Nanobody substitutions against an Asp23/Gls24 family envelope stress response protein

The target is an Asp23/Gls24 family envelope stress response protein from Pseudonocardiaceae, possibly one domain of it.

Target sequence: MPTTDRSPTEQLSEHIGDAVRGHPAVLRAHGGAFGEIASHLPGRQVTGVRVAEDGAVEIGVVALLDRPLPETAAELRDLVREAAGPVPVHITIAEVELPGDVQEDR

Starting nanobody: QVQLVESGGGSVQAGGSLRLSCAASGYINSVLAYGWFRQAPGKEREGVAALDLINEQTYYADSVKGRFTVSLDNAKNTVYLQMNSLKPEDTALYYCAARTKNSDRLLSPSSYGYWGQGTQVTVSA

Computed backbone of the complex, before any changes:
């Protein structure tokens, strides 16, 4: 009988991913140039979230360019820290899209 | 479409200080980092200092650590390079640069797409 108990790290990766995807300037998660920004869970993957062994969190996103990207980054950092505590956070804005060019293709 | 205008260069004796300014305008919402670079006659352009706006980190060449400080005034969209304890070896044309594409090499000139015209710094012995 398989256990449904997720490890604290697996729950954290999913929680961070949900928080980040909920930000209005995040169009979608992004795994980095080589797919390196991801959390590998049993039977699936959380793209755009990597939790390192030392607790540092890396986030990858495609962002809407509707205001200065550093402001969006600061808000994302706050969301991650609400979910994960006072850990170092690194944000990769891998791609940007202008408000008039946003497409629904996920 | 980022425009960068440097100012604050000049001549100073060794041990002195200068503060360079770089006024940024245009589509600056997309800027991910600002960098300061320098080029002495007969040498390649080299990274001096950089400010990662996304991750709020600063980077410095070993030759300037502890002497130079990069900063940004968000209200004026102006990047500064405070240069203290200047040496004759710091004599160069100093450039401000901006990057709008992601890269892991913040002190590499090739990772920056927008450049100012440069301001001359001359440090006499």
């Amino acid at each position: 009988m398989p256990t449904t108990d997720r490890s604290p790290t697996e729950q954290l990766s999913e929680h961070i991913g949900d928080a980040v995807r909920g930000h209005p300037a995040v169009l979608r998660a992004h795994g980095g140039a080589f797919g390196e920004i991801a959390s590998h869970l049993p039977g699936r993957q959380v793209t755009g979230v990597r939790v390192a062994e030392d607790g540092a969190v890396e986030i990858g996103v495609v962002a809407l360019l509707d205001r200065p990207l550093p402001e969006t980054a600061a808000e994302l950092r706050d969301l991650v820290r609400e979910a994960a505590g006072p850990v170092p956070v690194h944000i990769t804005i891998a791609e940007v899209e202008l408000p008039g060019d946003v497409q629904e293709d996920r | 479409q980022v425009q960068l205008v440097e100012s604050g260069g000049g001549s100073v004796q060794a041990g002195g200080s200068l503060r360079l300014s770089c006024a940024a305008s245009g589509y600056i919402n997309s800027v991910l980092a600002y960098g300061w670079f320098r080029q002495a006659p007969g040498k390649e352009r080299e990274g001096v200092a950089a400010l990662d706006l996304i991750n709020e980190q600063t980077y410095y060449a070993d030759s300037v650590k502890g002497r130079f400080t990069v900063s940004l005034d968000n209200a004026k969209n102006t990047v500064y390079l405070q240069m203290n304890s200047l040496k004759p070896e710091d004599t160069a044309l100093y450039y401000c640069a901006a990057r709008t594409k992601n890269s892991d090499r913040l002190l590499s000139p090739s990772s920056y797409g927008y450049w100012g015209q440069g301001t001359q710094v001359t440090v006499s012995a």

Every structure and outcome below is a computed estimate from predicted interfaces; none has been measured. Residues are numbered sequentially along each chain.

1. The first candidate carries I28T, in CDR1 of the nanobody. The modelled interaction stays about the same, so Ile28 is kept. Neither Ile28 nor the new Thr28 has a steady contact with the target. The change from a greasy side chain to a smaller, partly polar one therefore happens away from the modelled interface, which probably explains the lack of effect.

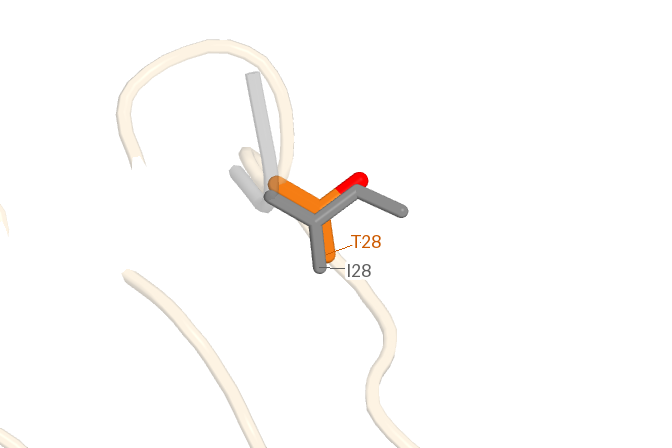
Close-up of I28T, with the old side chain in gray and the new one in orange; target residues would be blue, but none is close enough to be drawn. In every panel, a dashed line is a polar contact in that particular model; the text follows the consensus of the predictions, so the two can differ.

2. The next candidate has S30Q, also in CDR1. The modelled interaction gets stronger, and Gln30 is carried forward. Ser30 touches target residues Leu65 and Leu69 only lightly, and Gln30 does the same in this model. Glutamine is longer and still uncharged, but the contacts themselves do not account for the gain.

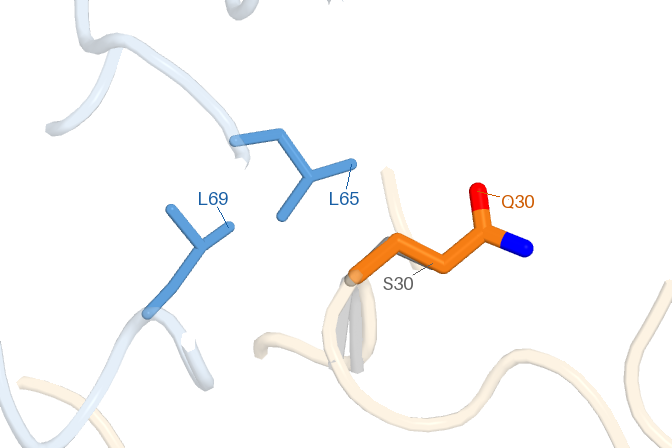
Close-up of S30Q beside target residues Leu65 and Leu69.

3. With L32A, a CDR1 side chain is cut back to a single methyl group. The modelled interaction gets weaker, and Leu32 stays. Leu32 sits against the target's Leu69, while Ala32 only grazes it. Elsewhere, Tyr27 loses Leu65, and both Leu53 and Ile54 lose Pro70. Asn55 gains contact with Ile91, and Asn102 gains a hydrogen bond to that residue's backbone, yet the balance is still unfavorable. A likely reason is the loss of hydrophobic surface at position 32.

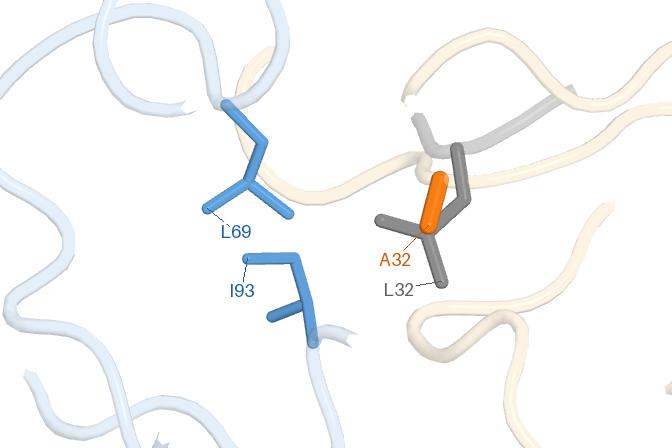
Close-up of L32A beside target residues Leu69 and Ile93.

4. Y27F removes only the hydroxyl group from a CDR1 tyrosine. The modelled interaction is essentially unchanged, so the best design so far keeps Tyr27. In that design Tyr27 rests against Leu65 and Leu98 of the target; Phe27 has no steady contact. Losing those contacts without a penalty suggests that they contribute little to the prediction here.

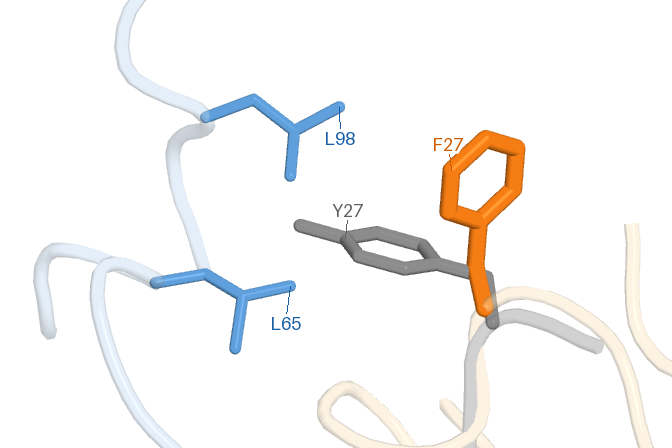
Close-up of Y27F beside target residues Leu65 and Leu98.

5. In CDR3, N102R replaces a neutral polar side chain with a long, positively charged one. The modelled interaction gets much weaker, and Asn102 is retained. Asn102 lies lightly against the target's Thr92, Ile93 and Ala94, whereas Arg102 presses on Thr92 alone. The extra charge gains no partner among the listed contacts, so its bulk and charge may be poorly suited to this spot.

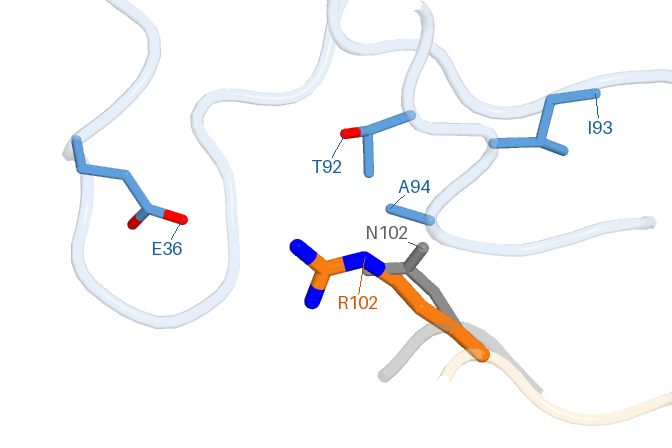
Close-up of N102R beside target residues Glu36, Thr92, Ile93 and Ala94.

6. I54G takes away the whole side chain at a CDR2 position. The modelled interaction gets much weaker, and Ile54 remains. Ile54 is surrounded by the target's Leu69, Pro70, Ala73, Ile91 and Ile93, and its backbone hydrogen-bonds to Arg77. With Gly54 the prediction no longer settles on a reliable binding arrangement, so there are no new contacts to compare. The missing hydrophobic side chain is the probable cause.

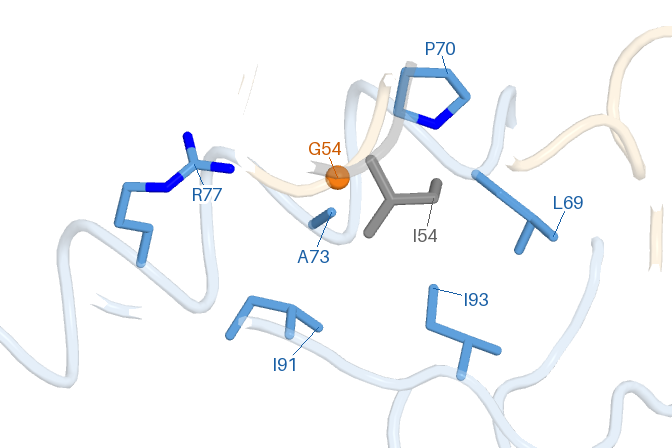
Close-up of I54G beside target residues Leu69, Pro70, Ala73, Arg77, Ile91 and Ile93.

7. N55M exchanges a polar CDR2 side chain for a flexible, hydrophobic one. The modelled interaction weakens, and the best design so far is unchanged. The Asn55 side chain hydrogen-bonds to the target's Arg77 and His90 and to the backbone of Ile91. Met55 still lies against His90 but makes none of those hydrogen bonds, and neighboring Ile54 loses Ile93. Methionine's inability to replace the amide's hydrogen bonds fits the result.

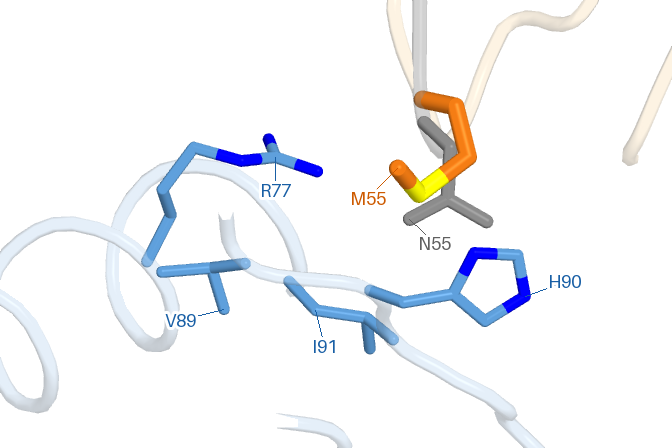
Close-up of N55M beside target residues Arg77, Val89, His90 and Ile91.

8. L32F returns to CDR1 with an aromatic side chain. The modelled interaction gets stronger, and Phe32 is carried forward alongside Gln30. Leu32 meets only Leu69 of the target; Phe32 reaches Leu69, Ile93 and Val96. Asn102 also gains Ile93 and Ala94, while Ile54 gives up Pro70 and Ala73. The larger hydrophobic ring probably covers more of this greasy surface.

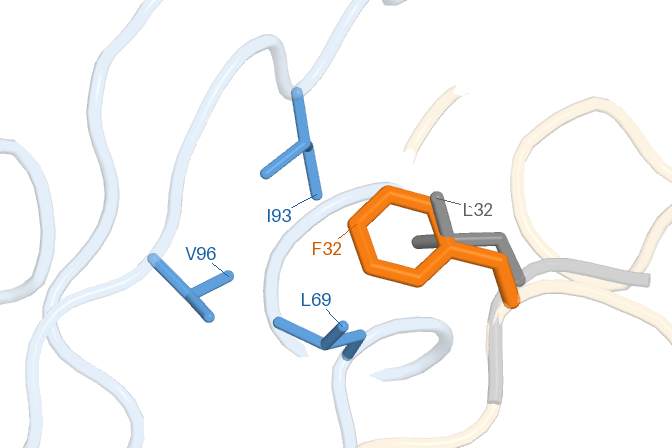
Close-up of L32F beside target residues Leu69, Ile93 and Val96.

9. L53G strips a CDR2 leucine back to glycine. The modelled interaction gets much weaker, so Leu53 stays. Leu53 covers the target's Pro70, and Gly53 makes only marginal contact there. The effects spread: Phe32 loses Val96, and Asn102 loses Ile93 and Ala94. Removing a hydrophobic side chain from Pro70 is a reasonable explanation, though glycine's added flexibility could also matter.

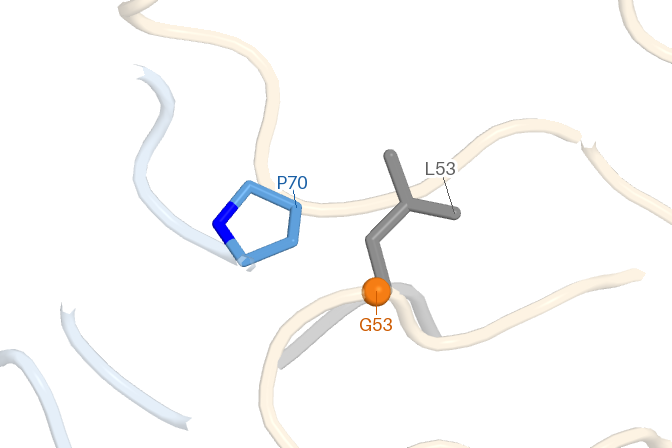
Close-up of L53G beside target residue Pro70.

10. N102F places an aromatic ring in CDR3. The modelled interaction comes out about level, and Asn102 is kept. Asn102 now sits against the target's Ile93 and Ala94; Phe102 meets Thr92 and Ala94 instead. One contact is traded for another, which may be why the much larger, more hydrophobic side chain brings no net benefit.

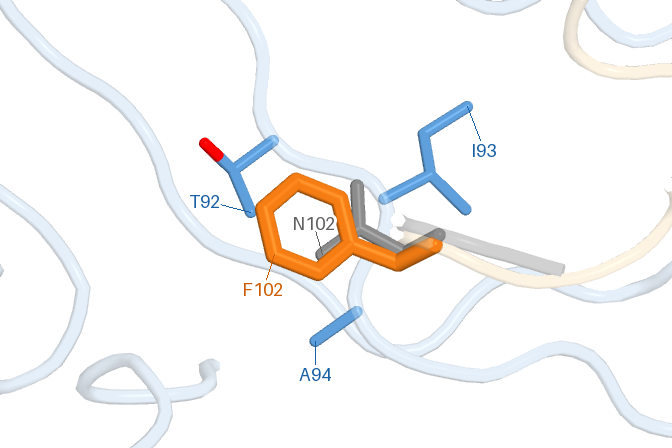
Close-up of N102F beside target residues Thr92, Ile93 and Ala94.

11. N102S tests a small polar side chain at the same CDR3 position. The modelled interaction gets weaker, and Asn102 stays in place. Its contacts with the target's Ile93 and Ala94 fade to light touches on Thr92, Ile93 and Ala94. Serine remains polar and uncharged, so its smaller size is the likelier problem.

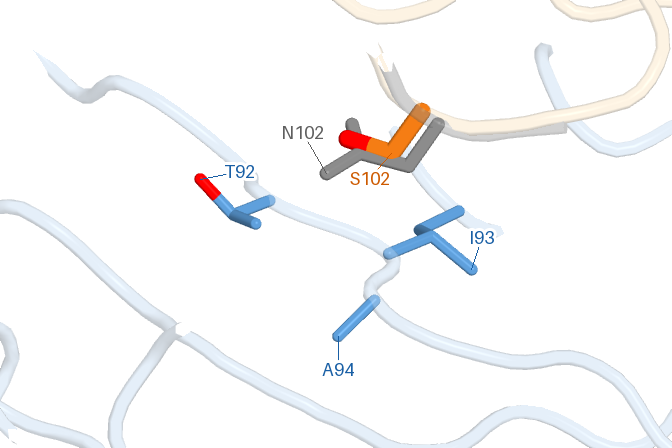
Close-up of N102S beside target residues Thr92, Ile93 and Ala94.

12. N29Y puts a large aromatic residue in CDR1. The modelled interaction shows no real change, and Asn29 is retained. Asn29 lies against the target's Arg67 and Pro68, with a hydrogen bond between its backbone and that of Leu69. Tyr29 keeps all of this and adds Leu65 and Asp66. The extra contact surface earns no predicted gain, and the contacts do not show why.

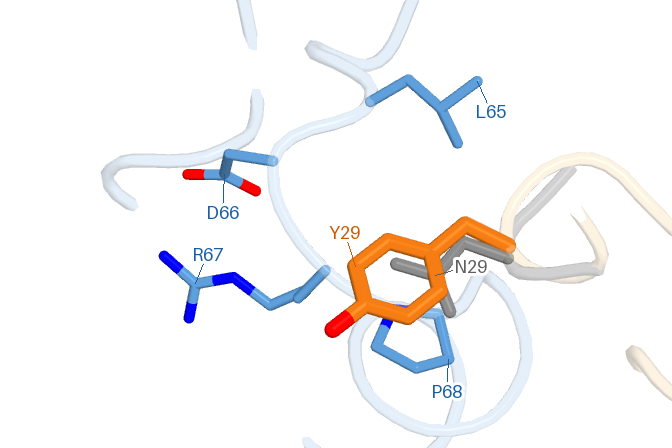
Close-up of N29Y beside target residues Leu65, Asp66, Arg67 and Pro68.

13. N29K tries a positive charge at the same position. The modelled interaction again holds steady, so Asn29 stays. Lys29 keeps the contacts with Arg67 and Pro68 and the backbone pairing with Leu69, then adds Leu65 and a side-chain hydrogen bond to the backbone of Asp66. A possible reason for the flat result is that Lys29 also lies beside Arg67, which has the same charge.

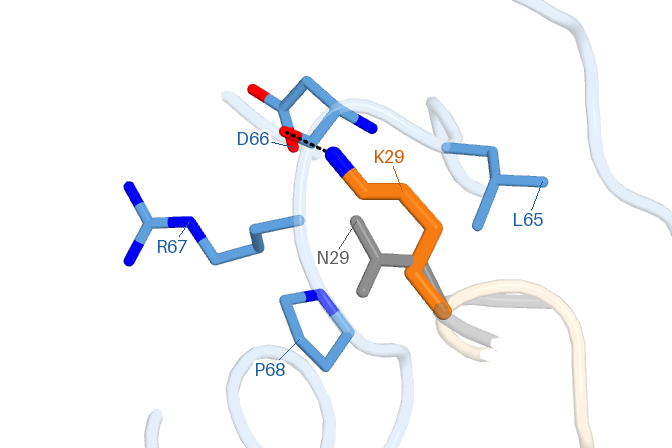
Close-up of N29K beside target residues Leu65, Asp66, Arg67 and Pro68.

14. I54L swaps one hydrophobic CDR2 side chain for another of the same size. The modelled interaction gets much weaker, and Ile54 is kept. Leu54 retains Leu69, Ile93 and the backbone hydrogen bond to Arg77, and it gains Pro70 and Ala73, but it loses Ile91. Phe32 also loses Val96, and Asn102 loses Ile93. Since size and polarity barely change, the different branching of the side chain may be what matters.

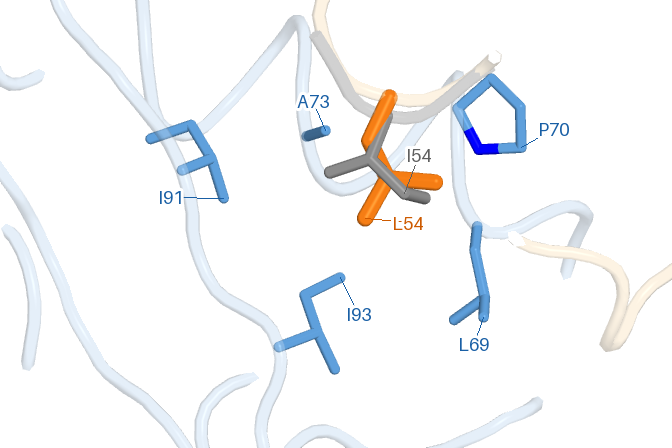
Close-up of I54L beside target residues Leu69, Pro70, Ala73, Ile91 and Ile93.

15. N55S keeps a polar group in CDR2 but makes the side chain shorter. The modelled interaction gets much weaker, and Asn55 remains. Asn55 bonds to Arg77, His90 and the backbone of Ile91; with Ser55, no dependable binding arrangement is predicted. Serine can form hydrogen bonds, but it is probably too small to replace this set.

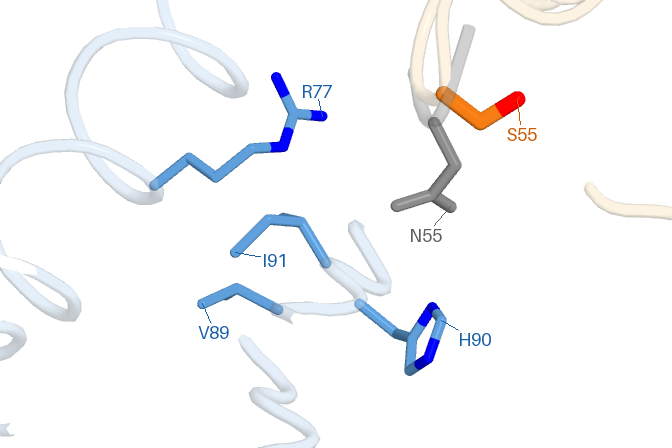
Close-up of N55S beside target residues Arg77, Val89, His90 and Ile91.

16. Q30I replaces the CDR1 glutamine with a branched hydrophobic residue. The modelled interaction gets much weaker, so Gln30 stays. Both side chains rest against the target's Leu65, so the direct contact is not what changes. Instead, Asn29 loses Arg67 and its backbone hydrogen bond with Leu69, and Leu53 loses Pro70. The loss of a polar side chain may disturb the loop, but this is uncertain.

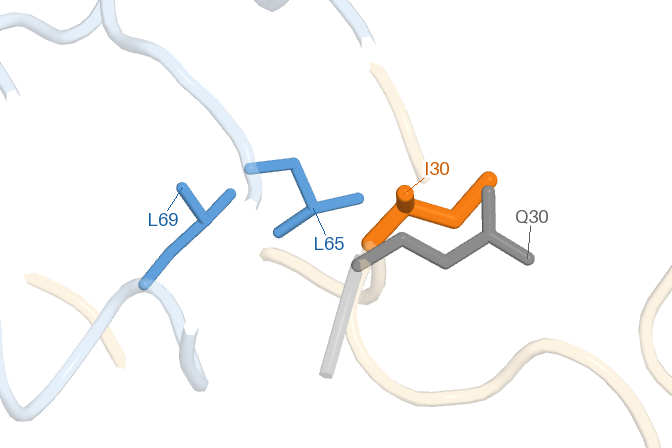
Close-up of Q30I beside target residues Leu65 and Leu69.

17. R99M exchanges a charged CDR3 side chain for a neutral, hydrophobic one. The modelled interaction gets stronger, and Met99 joins Gln30 and Phe32 in the best design so far. Neither Arg99 nor Met99 has a steady contact with the target, so the contacts offer no explanation for the gain.

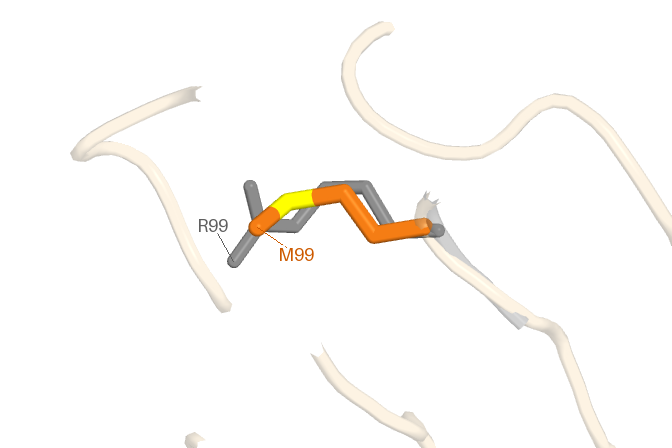
Close-up of R99M, where no target residue is close enough to be drawn.

18. F32G removes the CDR1 aromatic ring. The modelled interaction gets much weaker, and Phe32 stays. Phe32 covers Leu69 and Ile93, while Gly32 only brushes Leu69. Tyr27 loses its hydrogen bond to the backbone of Leu65, and Asn102 loses Ile93 and Ala94. New contacts from Gln30 to Leu65, Ile54 to Ala73 and Lys101 to Ala94 do not compensate. The missing hydrophobic ring is the likely cause.

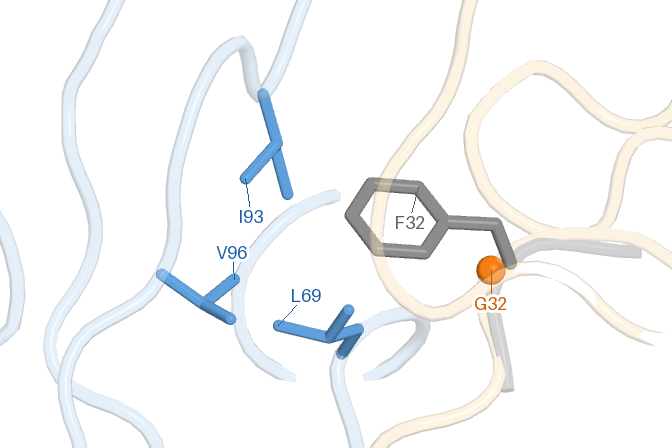
Close-up of F32G beside target residues Leu69, Ile93 and Val96.

19. N55Y brings a bulky aromatic residue with a hydroxyl group into CDR2. The modelled interaction gets much weaker, and Asn55 is kept. Asn55 contacts His90 and Ile91 and hydrogen-bonds to Arg77, His90 and the backbone of Ile91. With Tyr55, the prediction finds no trustworthy binding arrangement. The ring is probably too large for a place that suits a compact amide.

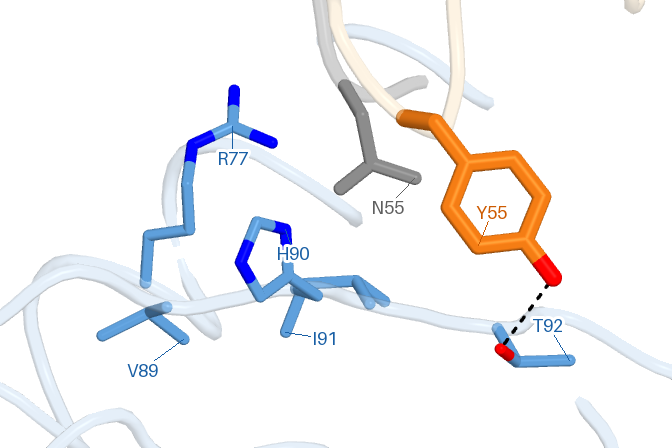
Close-up of N55Y beside target residues Arg77, Val89, His90, Ile91 and Thr92.

The overall best design carries S30Q + L32F + R99M, and its modelled interaction is much stronger than that of the starting nanobody.

Final nanobody: QVQLVESGGGSVQAGGSLRLSCAASGYINQVFAYGWFRQAPGKEREGVAALDLINEQTYYADSVKGRFTVSLDNAKNTVYLQMNSLKPEDTALYYCAAMTKNSDRLLSPSSYGYWGQGTQVTVSA

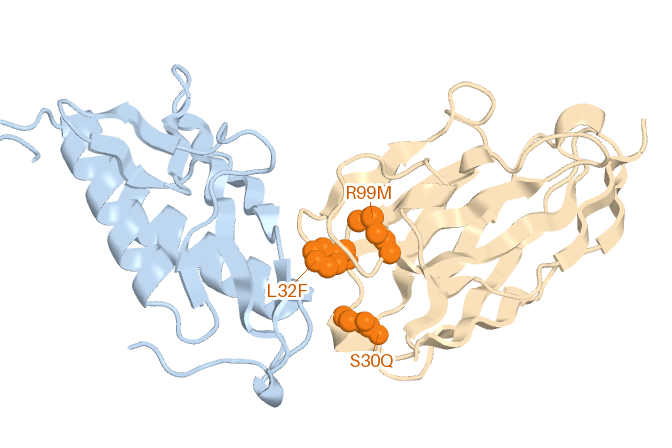
The whole final complex, with the target in pale blue, the nanobody in pale orange, and the side chains that differ from the start as orange spheres.

What this target wants from a binder

The predictions favor a hydrophobic core bordered by precise polar contacts. At position 32, a large hydrophobic side chain suits Leu69 and Ile93: Phe is preferred to Leu, while Ala and Gly weaken the interaction. Position 54 needs Ile among the target's Leu69, Ile91 and Ile93; even Leu is a poor substitute. Leu53 covers Pro70 and should not be cut back to Gly, the only alternative tried.

Position 55 calls for Asn, whose side chain bonds to Arg77, His90 and the backbone of Ile91. Met, Ser and Tyr all do worse, so neither greasiness, a small hydroxyl nor aromatic bulk is enough. At position 102, beside Ile93 and Ala94, Asn and Phe are about equally good, Ser is weaker, and the charged Arg is best avoided.

Other positions are more forgiving or less clear. Position 29 accepts Asn, Tyr or Lys, all of which keep the backbone pairing with Leu69, and Phe can replace Tyr27 without a predicted cost. At position 30, Gln is favored over Ser and Ile, although its direct contacts do not show why. Met99 is favored over Arg99 without touching the target steadily, so it is a useful observation rather than a contact rule. More contacts alone do not guarantee a stronger prediction, as the Tyr and Lys substitutions at position 29 show.